The target is an FHA domain-containing protein from Sessilibacter corallicola, possibly just one domain of it. The site on it combines several strands with neighbouring loops.

Target sequence: MTVPSVKENLSQWSLVANDSWIKGQRFQLAKGAQTIGRSTDATLTFPSKHLSRLHAEITVSEDFLFVTDLKSANGTFVNGKLINSAKIKPGDHIRFDQFSFVVEGPQNHA

Starting antibody Fv: VH: QVQLQQSRAELARPGASVKMSCKASGYTFTEYTMQWVKQRPGQALEWIGYIIPFSGRTKNNQKFKDKATLTADKSSSTAYMQLSSLTSDDSAVYYCAREGADDEYWGQGTTLTVSS VL: DIVLTQSPAILSVTPGDSVSLSCRASQSVGYNRHWYQQRSHESPRLLITYISRLASGIPSRFSGNGSGTDFTLNINSVETEDFGMYFCQQDSEDGSTFGGGTKLEIK

Binder residues carry H: for the heavy chain or L: for the light chain, and target residues have no prefix. Numbering is sequential along each chain. At the start, CDR-H2 rests on the strands around E57 and T68, acidic binder residues pair with R53 and K71, and light-chain tyrosines lie against L82.

All structures and outcomes here are computed and would need testing at the bench.

## Candidate 1

What does H:I52L do in CDR-H2?

Prediction: It is probably deleterious. Isoleucine lies against T68, while leucine also reaches E57 and L70, and H:W47 meets K71. The added contacts do not explain the result.

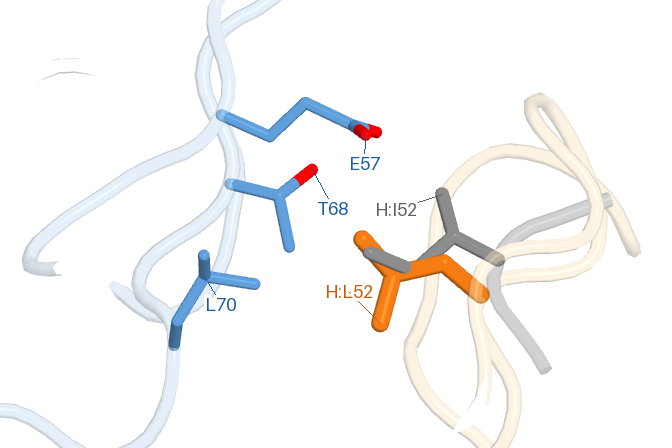
H:I52L beside E57, T68 and L70, with the old side chain gray, the new one orange and target residues blue. Here and below, any dashes link polar atoms that lie close in one sampled model; a bond that most other predictions lack is treated as absent in the text.

## Candidate 2

How does H:I52F/H:S55N fare in the same loop?

Prediction: It scores far below the parent sequence, the best design so far. A bulky ring replaces the isoleucine on T68, and asparagine replaces the serine that hydrogen-bonds to E57. No reliable pose emerges, and either mutation could be responsible.

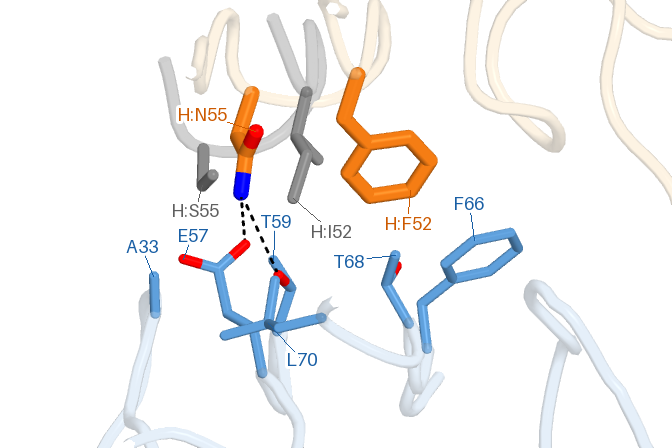
H:I52F/H:S55N near E57, T59, F66 and T68.

## Candidate 3

What follows from H:Y50D/L:R53L?

Prediction: Binding is much less likely, by the model. H:Y50 in CDR-H2 rests against K71, whereas L:R53 in CDR-L2 only grazes L82. Losing the ring is a plausible cause, but the mutations are not separated and the new pose is uncertain.

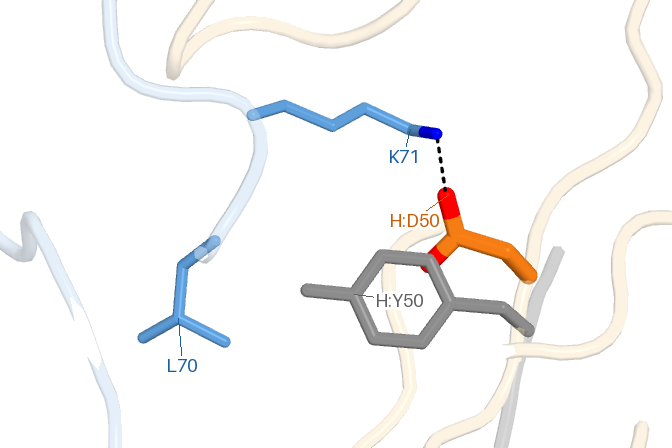
H:Y50D with L70 and K71.

## Candidate 4

Does L:Y31I/L:R53Y help or hurt?

Prediction: The pair is expected to help, and it enters the parent sequence. In CDR-L1, isoleucine keeps the tyrosine's contact with L82 and adds a backbone-to-backbone hydrogen bond with A73. L:Y53 makes no lasting contact. The smaller residue at L:31 may let the backbones meet, though neither mutation is tested alone.

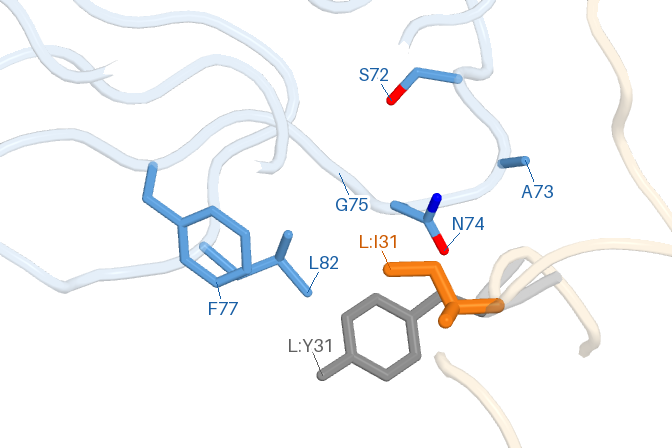
L:Y31I among A73, N74 and L82.

## Candidate 5

What is the effect of H:Y32F/H:S55N?

Prediction: Computed affinity falls sharply, and the binder cannot be placed reliably. H:Y32 in CDR-H1 only brushes S85, while H:S55 hydrogen-bonds to E57. Both candidates carrying H:S55N do badly, which casts suspicion on it without isolating it.

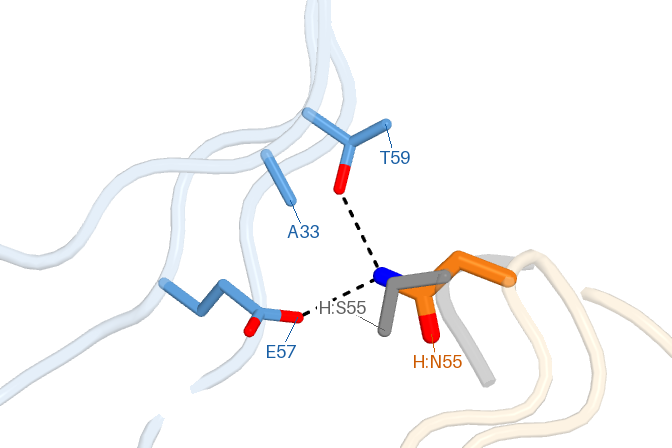
H:S55N with A33, E57 and T59.

## Candidate 6

How do the CDR3 loops respond to H:A101P/L:E93D?

Prediction: The pair is expected to hurt greatly, leaving no dependable pose. L:E93 forms a salt bridge with R53 and hydrogen bonds to the backbone of R53, L54 and K71. Aspartate keeps the charge but may lack the reach. Proline could also distort CDR-H3, where H:A101 skims L82 and N84.

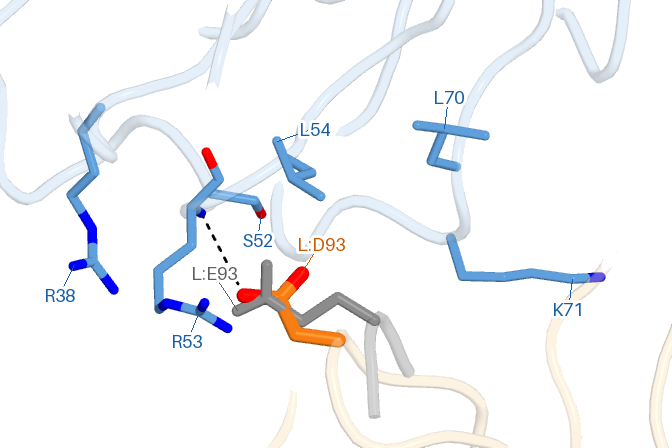
L:E93D near S52, R53, L54 and K71.

## Candidate 7

What about H:E31D/H:D102F?

Prediction: Modelled affinity rises, and both mutations are carried forward. In CDR-H1, aspartate retains the K87 salt bridge and the backbone hydrogen bond to S85, while giving up contact with F66. In CDR-H3, phenylalanine brushes L82 where aspartate had no steady partner, and H:A101 settles against I83. A less polar loop may suit this hydrophobic patch, but the credit belongs to the pair.

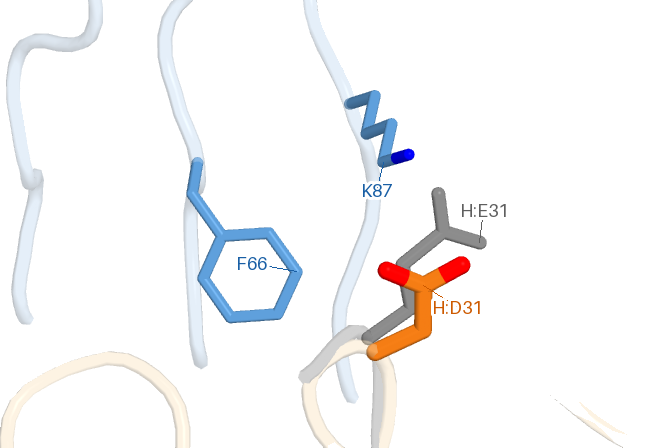
H:E31D beside F66 and K87.

## Candidate 8

What does H:E99A do in CDR-H3?

Prediction: It is strongly deleterious in the model, which finds no trustworthy pose. Alanine cannot replace the glutamate's salt bridge with K71, suggesting that this charge pairing helps anchor the binder.

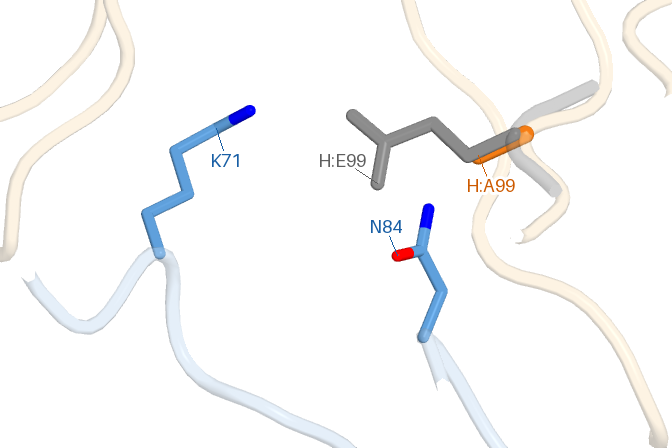
H:E99A laid onto the parent's pose, with K71 and N84.

## Candidate 9

How does H:R57E/L:S96L compare with the parent sequence?

Prediction: It scores far below, with its placement unresolved. H:R57 in CDR-H2 lies against the target's E57 and L70, so a glutamate there may be repelled by E57. L:S96 has no stable target contact, although leucine could disturb CDR-L3.

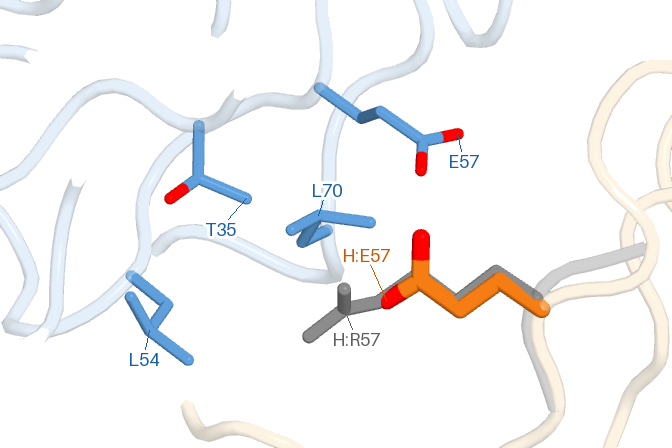
H:R57E laid onto the parent's pose, near the target's E57 and L70.

## Candidate 10

What happens with H:Y50R/L:G30R?

Prediction: This candidate is far less likely to bind, by the model, and has no clear pose. Arginine at H:50 would put positive charge beside K71, where the tyrosine rests. At L:30, it replaces a glycine that grazes A73 and may crowd CDR-L1.

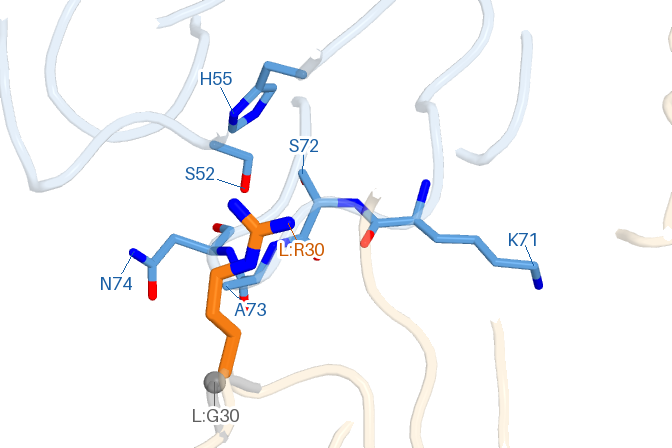
L:G30R laid onto the parent's pose, near S72, A73 and N74.

## Candidate 11

Where does H:G100S leave the design?

Prediction: It scores far below the parent sequence. The glycine makes only glancing contact with N84, and the variant yields no reliable pose, so contacts explain little. CDR-H3 may need glycine's small size or backbone freedom here.

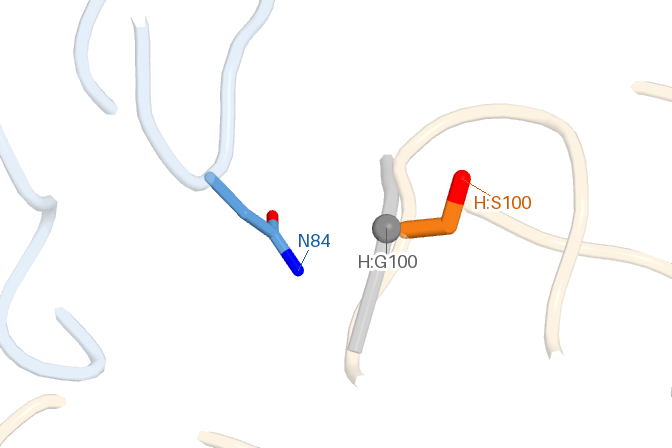
H:G100S laid onto the parent's pose, beside N84.

## Candidate 12

What comes of H:Y50G/L:Y50F?

Prediction: Expected affinity drops steeply, and the pose becomes uncertain. Glycine removes the ring on K71, while phenylalanine could still cover L82 but lacks the hydroxyl that presumably bonds L:Y50 to N84. Every replacement of H:Y50 fares badly, though always alongside another mutation.

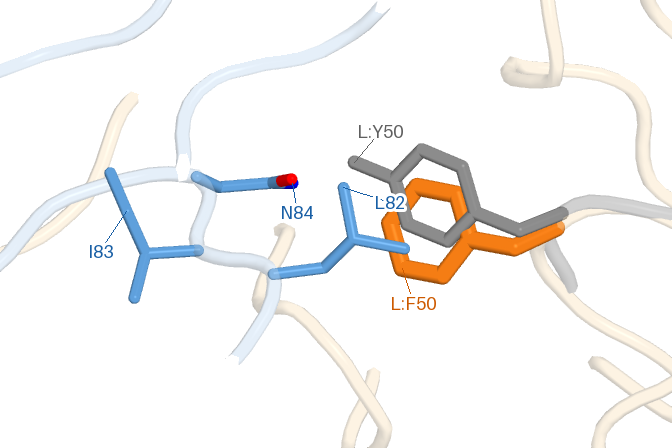
L:Y50F laid onto the parent's pose, with L82, I83 and N84.

## Candidate 13

How does H:Y32H fare in CDR-H1?

Prediction: It is beneficial in the model and joins the parent sequence. Histidine, like tyrosine, only brushes S85, so the contacts do not account for the gain.

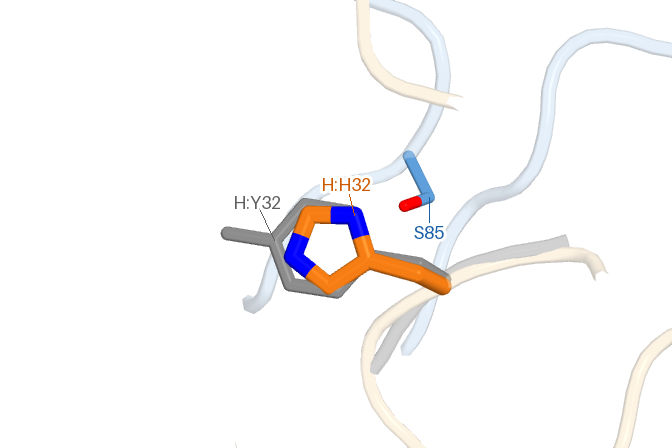
H:Y32H beside S85.

## Candidate 14

What does L:I31N/L:N32S do in CDR-L1?

Prediction: It is expected to hurt badly. L:N31 keeps the backbone bond with A73 and adds one to N74, but loses isoleucine's packing against A73, N74 and L82. L:S32 trades the hydrogen bond to the S72 backbone for contacts with A73. The pose shifts, and L:E93 gains a salt bridge with R38 while losing its bond to L54. The new polar contacts apparently cannot make up for these losses.

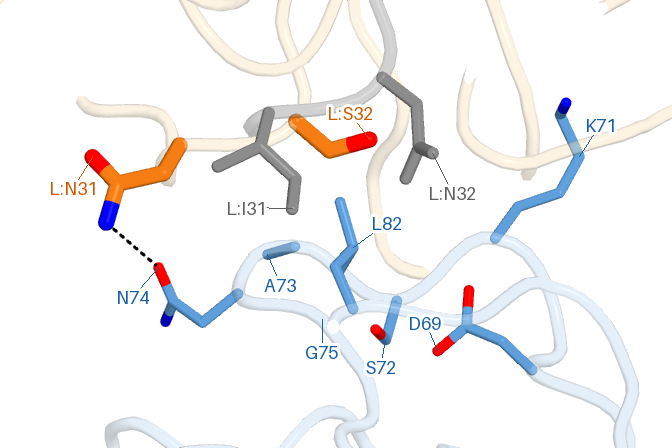
L:I31N/L:N32S among S72, A73, N74 and L82.

## Candidate 15

What does H:E99A do now that the parent sequence carries H:Y32H?

Prediction: Computed affinity falls, though less steeply than in candidate 8. Alanine loses the K71 salt bridge and the N84 hydrogen bond. H:Q35 and H:W47 now engage K71, and L:E93 again exchanges L54 for R38. Neutral neighbours seem a poor substitute for a complementary charge.

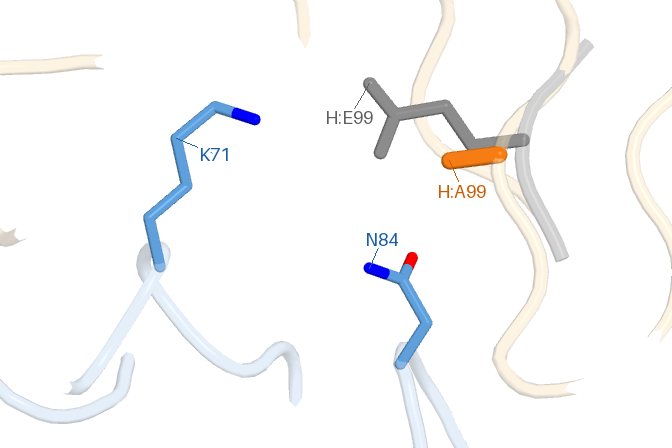
H:E99A with K71 and N84.

## Candidate 16

What is the effect of H:T30V/L:S92Y?

Prediction: The pair scores far below the parent sequence. Valine grazes F66 just as threonine does, and H:D31 gains contact with F66. In CDR-L3, the serine skims K71, whereas tyrosine lies against S72 and A73. Next door, L:E93 loses its packing against R53 and its bond to L54, so the ring may be displacing a more valuable neighbour.

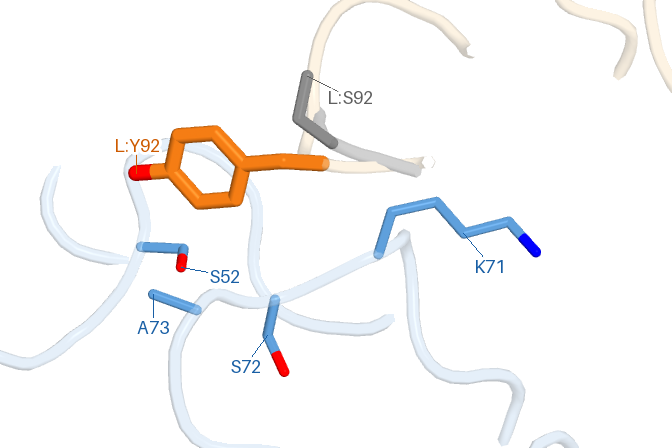
L:S92Y near K71, S72 and A73.

## What the target wants

The best design is candidate 13, which carries H:E31D/H:Y32H/H:D102F/L:Y31I/L:R53Y. It scores far above the start, and its interface is predicted with confidence.

Its sequence: VH: QVQLQQSRAELARPGASVKMSCKASGYTFTDHTMQWVKQRPGQALEWIGYIIPFSGRTKNNQKFKDKATLTADKSSSTAYMQLSSLTSDDSAVYYCAREGAFDEYWGQGTTLTVSS VL: DIVLTQSPAILSVTPGDSVSLSCRASQSVGINRHWYQQRSHESPRLLITYISYLASGIPSRFSGNGSGTDFTLNINSVETEDFGMYFCQQDSEDGSTFGGGTKLEIK

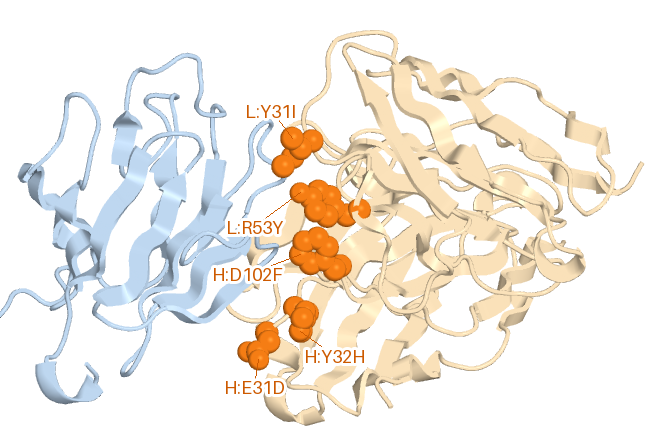
The whole complex, with the target pale blue, the binder pale orange and side chains that differ from the start as orange spheres.

The predictions favor acidic side chains facing the target's basic ones: H:E99 and L:D91 at K71, L:E93 and L:D94 at R53, and H:D31 at K87. The evidence is most direct for H:E99, which is mutated alone.

Around these charges, they favor aromatic or aliphatic packing: H:Y50 on K71, H:I52 on T68, H:F54 on T59, F64 and F66, H:A101 on I83, and L:I31 and L:Y50 on L82. Small polar residues supply hydrogen bonds, H:S55 to E57 and L:N32 to the S72 backbone, while H:R57 lies across E57 and L70.

The model disfavors removing the charge at H:99 or putting serine in place of H:G100. Paired mutations suggest, less firmly, avoiding like charges beside E57 or K71, a shorter acid at L:93, a polar residue at L:31, and extra bulk at H:52, H:55 or L:92. Added contacts alone do not promise higher predicted affinity, especially when they displace existing ones.